Binder design against a Mesorhizobium transcriptional repressor

The target is a transcriptional repressor from Mesorhizobium sp.: MPRRNQQLVLGALARSERPMGAYELLELLRQEGLRSPLQIYRALDRLIEEGLVHRIESLSAFALCVHSECTHGRAAFAICANCGRASEVHDPALERVLRRIARRQGFRTKSATVELSGLCEACAHA

The starting minibinder is: SSKLSKAGKKAAEDKAFKEGQGFFNESLASKDVASKEAVEKLQKALQIFVNLKLYRAAAISMKISIMQAKKQKASKKALRKFKKEHKRLVKLAN

Computed backbone of the complex, before any changes:
């Protein structure tokens, strides 16, 4: 269950339509008493471990992870190159392919991130 | 049906969101996050987020509600019902 700092970070991400970086979160939450990047990163690490948040590697940012399958850092996102909006993508076929690839290599996967870069519907129609 | 200006509608939605966020934070700040009071506060937040069509916030609230129910050792039938609702909210969030 989330503690206070985790709750504050989660709330900030829940309000946002796009992923947020750690320093962006720190700036937003400074008046709530979070004063150091370490507090933000510790909260994020716990939220990622609990499957509530995922790191978006291409943006160096963090997003809510609403699917129940977002555990152990396994997630897929479609990221709009124009507005930065990230949509969580879930497809069991993707999971099966990644698992098959790892098995063929004898590779023990700890985490996997799939990021699609493109345009969201709103930006594609602009 | 009454018609609000675009600025007035946004202001009302922002106020409602802050209320939902307040219930969310109060629930998770409880000494026992699975207590009856904490569960009721989270359900209020969930209802507000659904009413605002903030389905990402609603889905996260439901995900936490399942964690509360598991801690309370809810029946498999009750958990299945919660997980069905969570799946519905996730679909709406996409």
């Amino acid at each position: 269950m989330p503690r206070r700092n985790q709750q504050l970070v989660l709330g900030a991400l829940a309000r946002s339509e796009r992923p947020m970086g750690a320093y962006e979160l720190l700036e937003l939450l400074r008046q709530e008493g979070l004063r150091s990047p370490l507090q933000i990163y510790r909260a994020l690490d716990r939220l990622i471990e609990e499957g509530l948040v995922h790191r978006i590697e291409s943006l160096s940012a963090f997003a809510l992870c609403v699917h129940s399958e977002c555990t152990h850092g396994r997630a897929a996102f479609a990221i709009c190159a124009n507005c930065g909006r990230a949509s969580e993508v879930h497809d069991p076929a993707l999971e099966r392919v990644l698992r098959r690839i790892a098995r063929r290599q004898g590779f023990r996967t700890k985490s996997a991130t799939v990021e699609l870069s493109g345009l969201c519907e709103a930006c594609a129609h602009a | 049906s009454s018609k609000l200006s675009k600025a007035g509608k946004k202001a009302a939605e922002d106020k409602a969101f802050k209320e939902g966020q307040g219930f969310f934070n109060e629930s998770l700040a409880s000494k026992d996050v699975a207590s009856k009071e904490a569960v009721e506060k989270l359900q209020k937040a969930l209802q507000i987020f659904v009413n605002l069509k903030l389905y990402r916030a609603a889905a996260i609230s439901m995900k936490i509600s399942i964690m509360q129910a598991k801690k309370q050792k809810a029946s498999k039938k009750a958990l299945r019902k919660f997980k069905k609702e969570h799946k519905r909210l996730v679909k709406l969030a996409n």

All structures and effects on binding described here are computed predictions, not measurements.

1. What happens when the binder takes on L28Q, A29Q, V33W and N94K? L28 rests against target Q7, A29 and N94 graze target Q7 and E88 respectively, and V33 has no regular partner. The modelled interaction is essentially unchanged, so the starting design remains the incumbent, the design to beat. Q28 still meets target Q7, while Q29 and W33 reach target R4 and R3, with no evident net benefit.

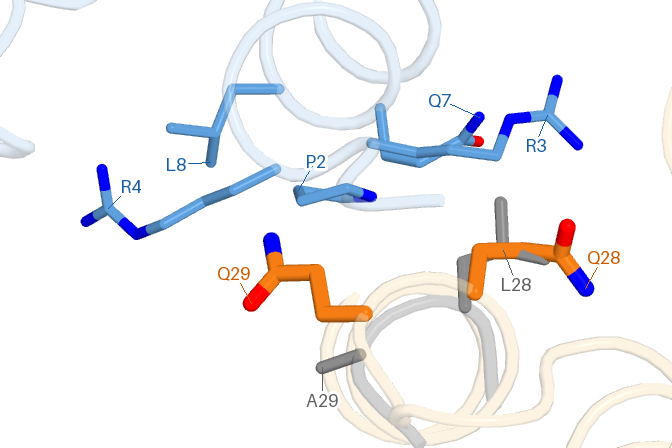
L28Q and A29Q, with old side chains gray and new ones orange, beside target R3, R4 and Q7 in blue. Each close-up shows one of several predicted models, with close polar atoms joined by dashes; the discussion ignores those that don't recur across predictions.

2. How does a mutant with K18R, L28A, K63A and N94Q fare? K18 and N94 have little or no contact and L28 touches target Q7, while K63, in helix 3, lies against target L52 and hydrogen-bonds to the backbone of G51, C65 and H67. It underperforms in silico. No reliable pose emerges, so the new contacts are unknown. Losing the lysine's hydrogen bonds is a plausible cause, although K63A is not tested alone.

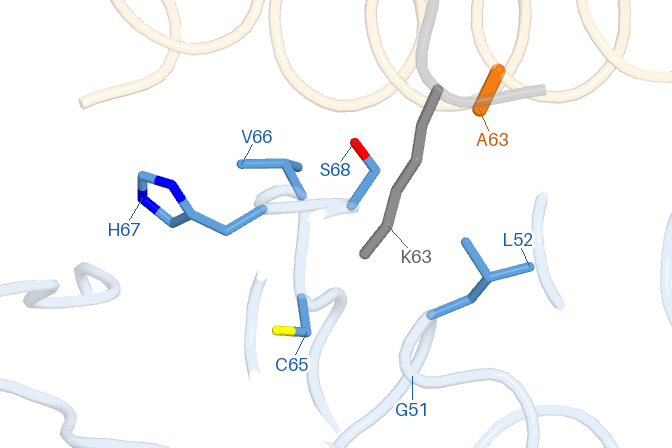
K63A with target G51, L52 and C65 through S68.

3. What do F17L, R56K, K83E and H86S do together? F17 leans on target R15, R56 skims target L64 and V66, and K83 has no lasting contact. H86 hydrogen-bonds to the backbone of target V66 and touches H67 and S68. The modelled interaction gets stronger, and this mutant becomes the incumbent. K56 fits against target A14 and L64 and bonds to the S16 backbone. E83 hydrogen-bonds to target S68, despite the like charge of nearby E69, which pairs with binder K87. These gains may outweigh the contacts that L17 and S86 give up and the lost salt bridge from binder D14 to target R15, but no single replacement can be credited.

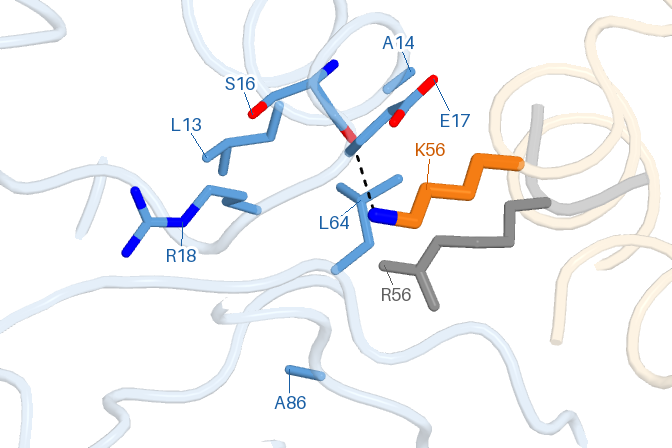
R56K with target A14, S16, E17 and L64.

4. What follows from L28R and E37K? L28, in helix 1, touches target Q7 and shares a backbone hydrogen bond with R3, whereas E37, in helix 2, is off the interface. The modelled interaction gets much stronger, and both replacements are carried forward. R28 keeps the leucine's contacts and adds a salt bridge to target E50, while binder F24 gains contact with target Q7. The new ion pair probably more than offsets the nearby positive charge of target R3. K37 makes no persistent contact, though its charge could contribute.

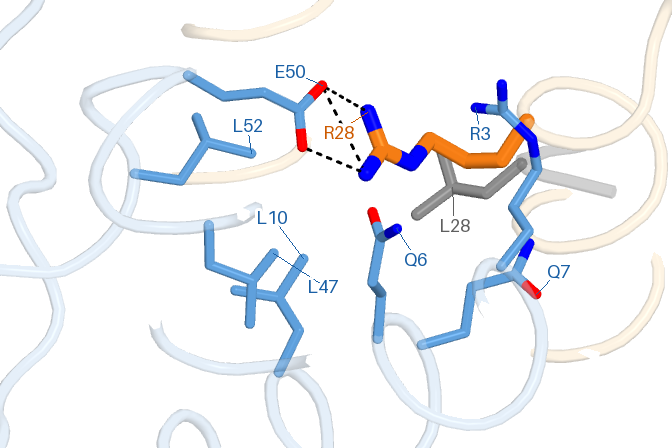
L28R with target R3, Q7 and E50.

5. How does the interface respond to Q21E and R28E? Q21 only brushes target R15, and R28 engages target R3, Q7 and E50. The modelled interaction gets weaker. E21 grazes target Q7, and E28 grazes target M1 and R3. Salt bridges appear from binder D14 and K18 to target R15 and E32, but apparently do not make up for the arginine's lost contacts.

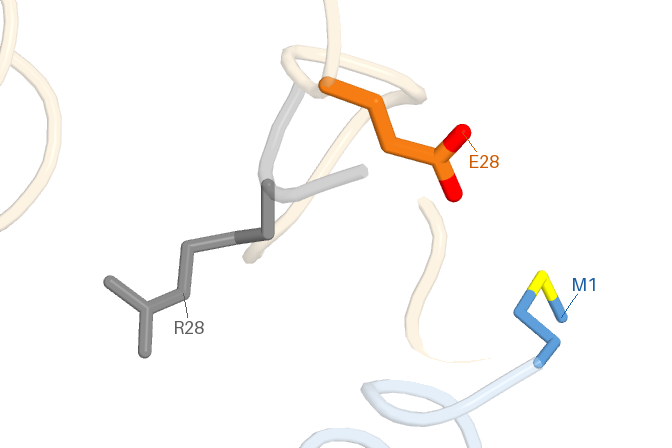
R28E near target M1, with the old binder overlaid on the new pose.

6. And what of R28E alone, replacing the same partner of target R3, Q7 and E50? This mutant also underperforms in silico. E28 holds no stable contact, and binder N25 leaves target Q7. Here the loss can be assigned to position 28, probably because glutamate is shorter than arginine and carries the same charge as target E50.

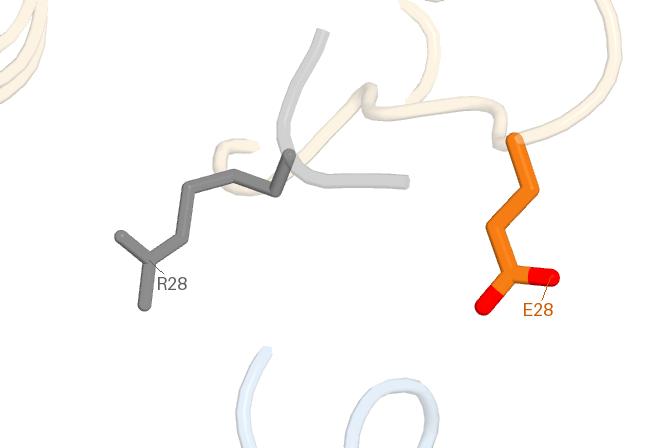
R28E with the old binder overlaid on the new pose and no target residue near enough to draw.

7. Where do G22K, R28L, S30A and K56R lead? G22 and S30 have no regular partners, R28 pairs with target E50, and K56 meets target A14 and the S16 backbone. The modelled interaction gets much weaker. L28 retains only target Q7, R56 moves to target E17, and K22 and A30 stay out of contact. The two reversions remove a salt bridge and a hydrogen bond, which probably explains the drop, though their shares cannot be separated.

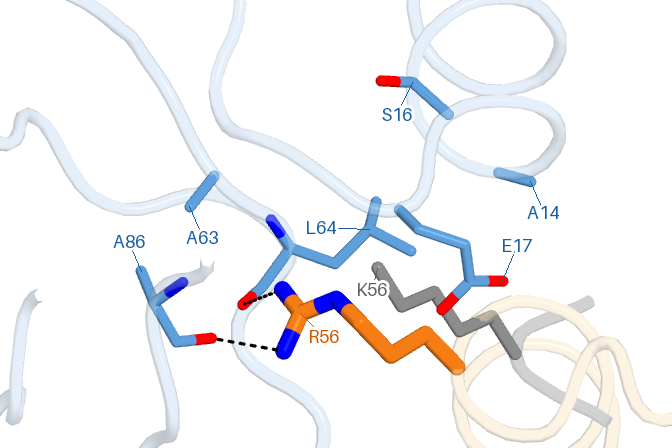
K56R with target A14, S16 and E17.

8. What is the effect of K56V with S86Q? K56 touches target A14 and bonds to the S16 backbone, while S86 hardly reaches target V66 and S68. The mutant underperforms by a wide margin in silico. V56 keeps target A14, but its side chain cannot donate a hydrogen bond. Q86 gains a bond to the backbone of target V66 as binder E83 loses its bond to target S68. Either lost bond could be responsible.

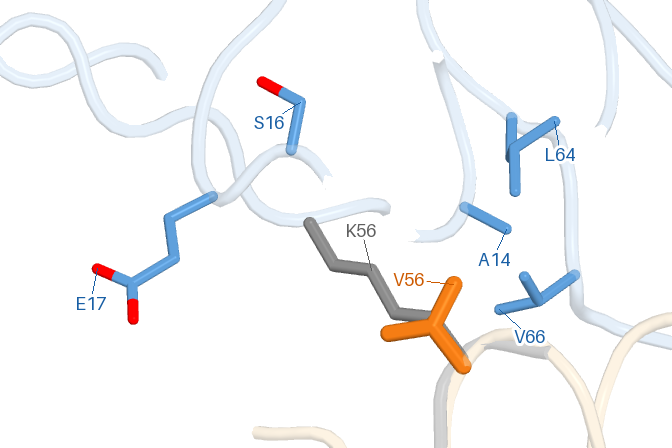
K56V with target A14, S16, L64 and V66.

9. How does helix 3 take A57Y, K63H, I64G and M67H? K63 bonds to the backbone of target G51, C65 and H67, and I64 sits on target L52. A57 lightly touches target A14, as M67 does target E50 and L52. The modelled interaction becomes far weaker, and the pose shifts. Y57 reaches target L10 and A14, but H63 trades the lysine's hydrogen-bond network for a bond to the backbone of target V66, and binder G64 and H67 lose touch. Histidine probably lacks the necessary reach, and glycine may also destabilize the helix.

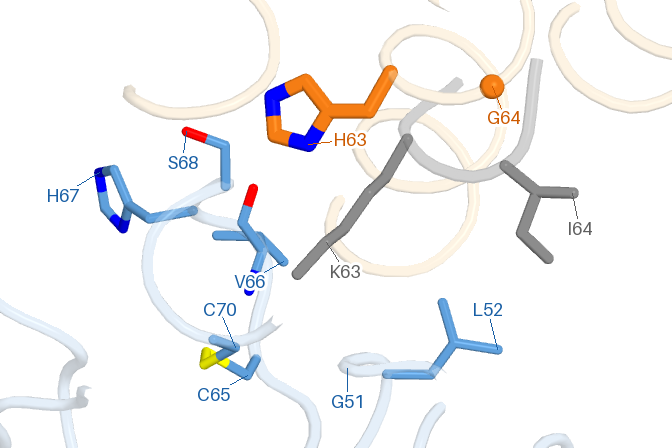
K63H and I64G with target G51, L52 and C65 through S68.

10. What does I60A do on its own, given that I60 nestles against target L52 and V66? A much weaker modelled interaction results. A60 only skims target L64 and V66, and binder F24 and N25 lose contacts on the target helix bearing Q7 and L10. Alanine appears too small to fill this hydrophobic patch, and contacts gained elsewhere do not compensate.

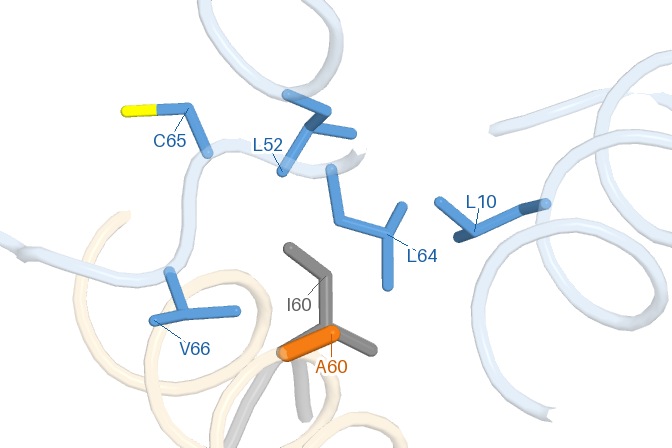
I60A with target L10, L52, L64 and V66.

11. How do R28A, K56P, I64M and S86R compare with the incumbent? R28 pairs with target E50, K56 bonds to target S16, I64 touches target L52, and S86 makes only marginal contact. Together they underperform in silico. M64 spreads across target Q7, L10 and L52, and R86 bonds to the backbone of target V66. However, A28 keeps only target R3 and Q7, and P56 cannot donate a hydrogen bond and may strain helix 3. The lost polar interactions seem to matter more than the added contacts.

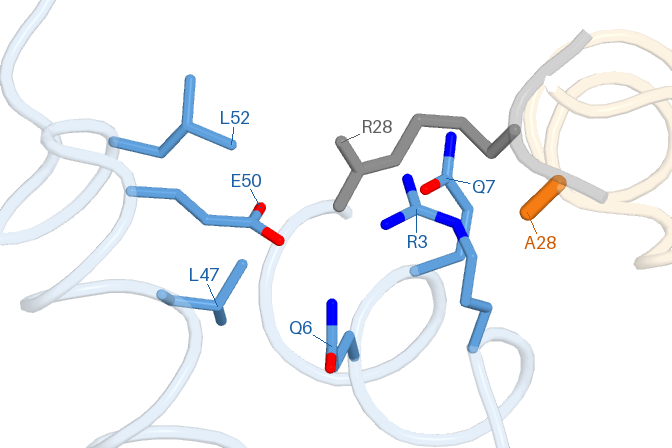
R28A with target R3, Q7 and E50.

12. What comes of R28K, I60V, M67I and E83K? R28 pairs with target E50, I60 covers target L52 and V66, M67 brushes target E50 and L52, and E83 bonds to target S68. The modelled interaction weakens. K28 merely grazes target Q7, V60 shifts to target L10 and L64, I67 remains marginal, and K83 has no steady partner. Lysine's missing salt bridge suggests that positive charge alone does not reproduce arginine at position 28, though the other replacements may share the cost.

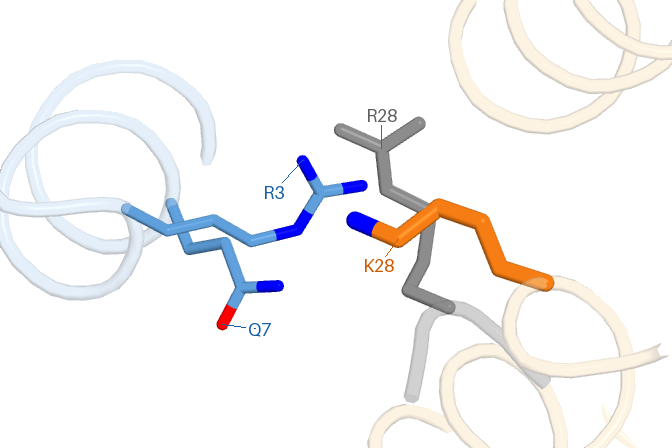
R28K near target R3 and Q7, with the old binder overlaid on the new pose.

13. Does I64V, which trims a side chain resting on target L52, make a difference? It does, as the mutant underperforms in silico. V64 still touches target L52, so the local contacts do not explain the result. Binder F24 and N25 lose their hold around target Q7 and L10, which may reflect a small change in how the binder sits.

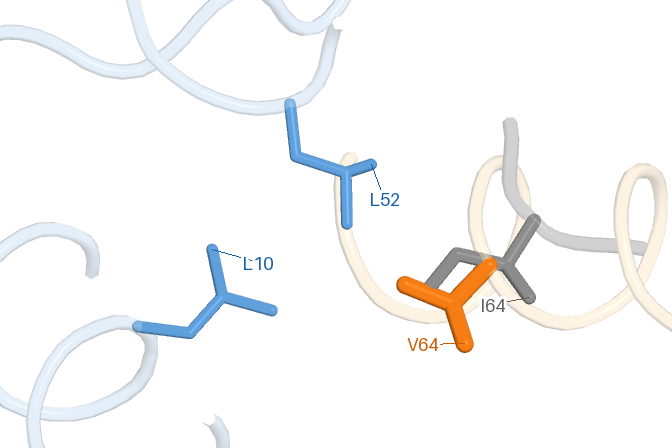
I64V with target L10 and L52.

14. What about L17F, where the leucine has no lasting contact with the target? This mutant outperforms the incumbent in silico and takes its place. F17 lies against target G11 and R15, and R15 also gains a salt bridge with binder D14 and contact with binder L54. The larger, flat ring probably reaches a surface that leucine cannot. The gain comes despite binder K10 nearing the like charge of target R15, and despite the same losses at binder F24 and N25 seen with I64V. It also suggests that mutant 3 advances in spite of F17L.

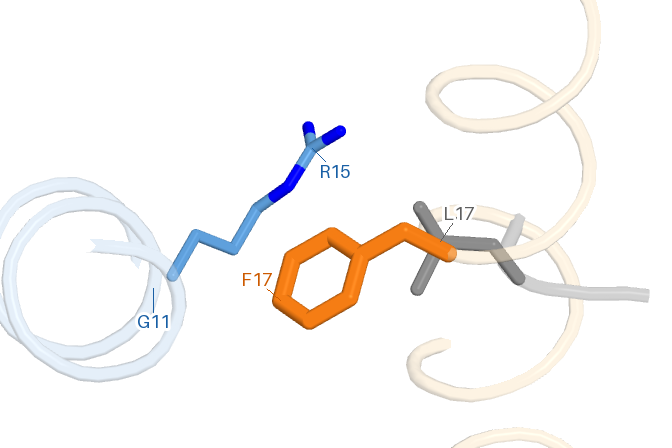
L17F with target G11 and R15.

15. What results from K10M, R28M, K63M and K71E? In the incumbent, K10 is near target R15, R28 now rests on target M1, K63 bonds to the backbone of target G51, C65 and H67, and K71 is unengaged. The modelled interaction gets far weaker, and the binder adopts a different pose. M10 meets target P92, M28 meets target A14 and R15, M63 meets target L10, and E71 stays free. Methionine has no amino group to maintain the bonds of K63, a likely but unisolated cause.

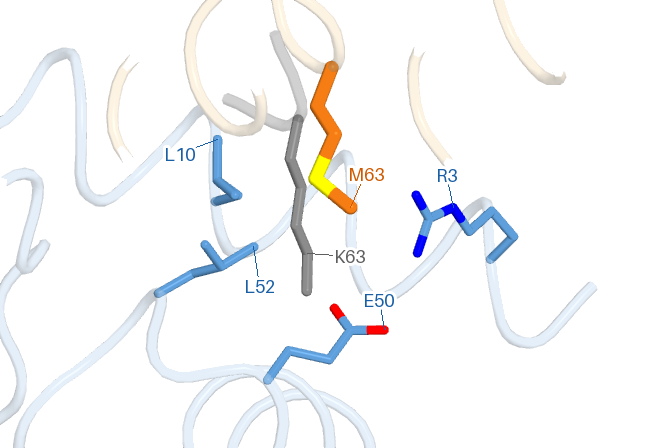
K63M near target L10, E50 and L52, with the old binder overlaid on the new pose.

16. How does F23L perform, when F23 has no consistent target partner? The modelled interaction stays about the same, and the incumbent is retained. L23 is likewise out of contact, so the ring seems to matter little to the interface.

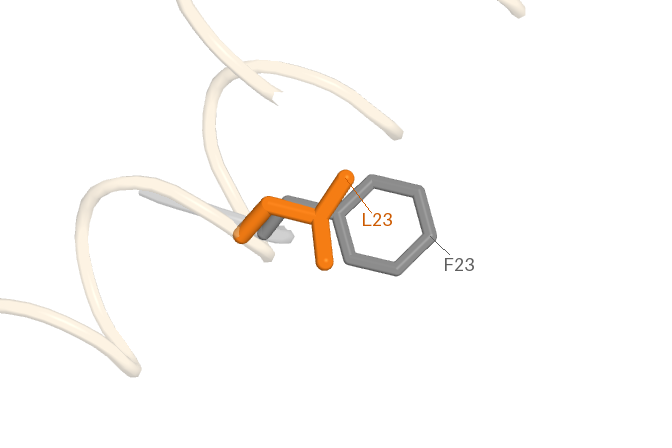
F23L, with no target residue near enough to draw.

The best design overall is mutant 14: SSKLSKAGKKAAEDKAFKEGQGFFNESRASKDVASKKAVEKLQKALQIFVNLKLYKAAAISMKISIMQAKKQKASKKALRKFEKESKRLVKLAN

It differs from the start by L28R, E37K, R56K, K83E and H86S, with F17 restored. It far outperforms the starting design in silico, and its interface is predicted with confidence.

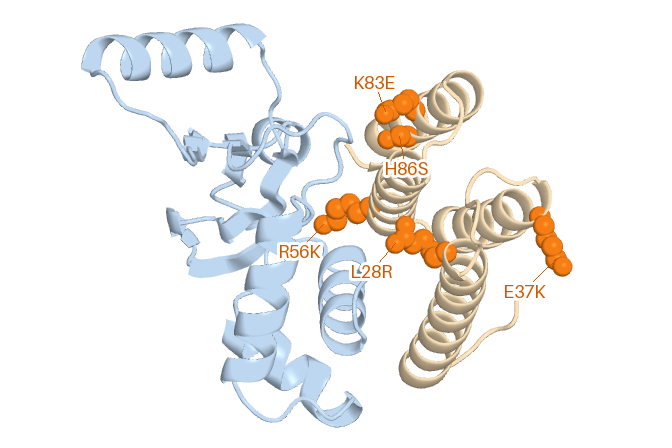
The final complex, with the target pale blue, the binder pale orange and side chains that differ from the start as orange spheres.

Against this target, the predictions favor a helix 3 that combines hydrophobic bulk with long hydrogen-bond donors. Binder I60 covers target L52, L64 and V66, binder I64 adds to the contact on L52, and shrinking either is costly. Lysine is favored at binder position 63, facing the backbone of target G51, C65 and H67, and at 56, facing that of target S16, although both conclusions rest on combined replacements. So does the case for binder E83, which bonds to target S68.

In helix 1, the predictions favor phenylalanine at 17, against target G11 and R15, and arginine at 28, though its salt bridge to target E50 is absent from the final pose. They argue against an acidic residue at 28, and against giving up the lysines' hydrogen bonds in exchange for extra contacts elsewhere.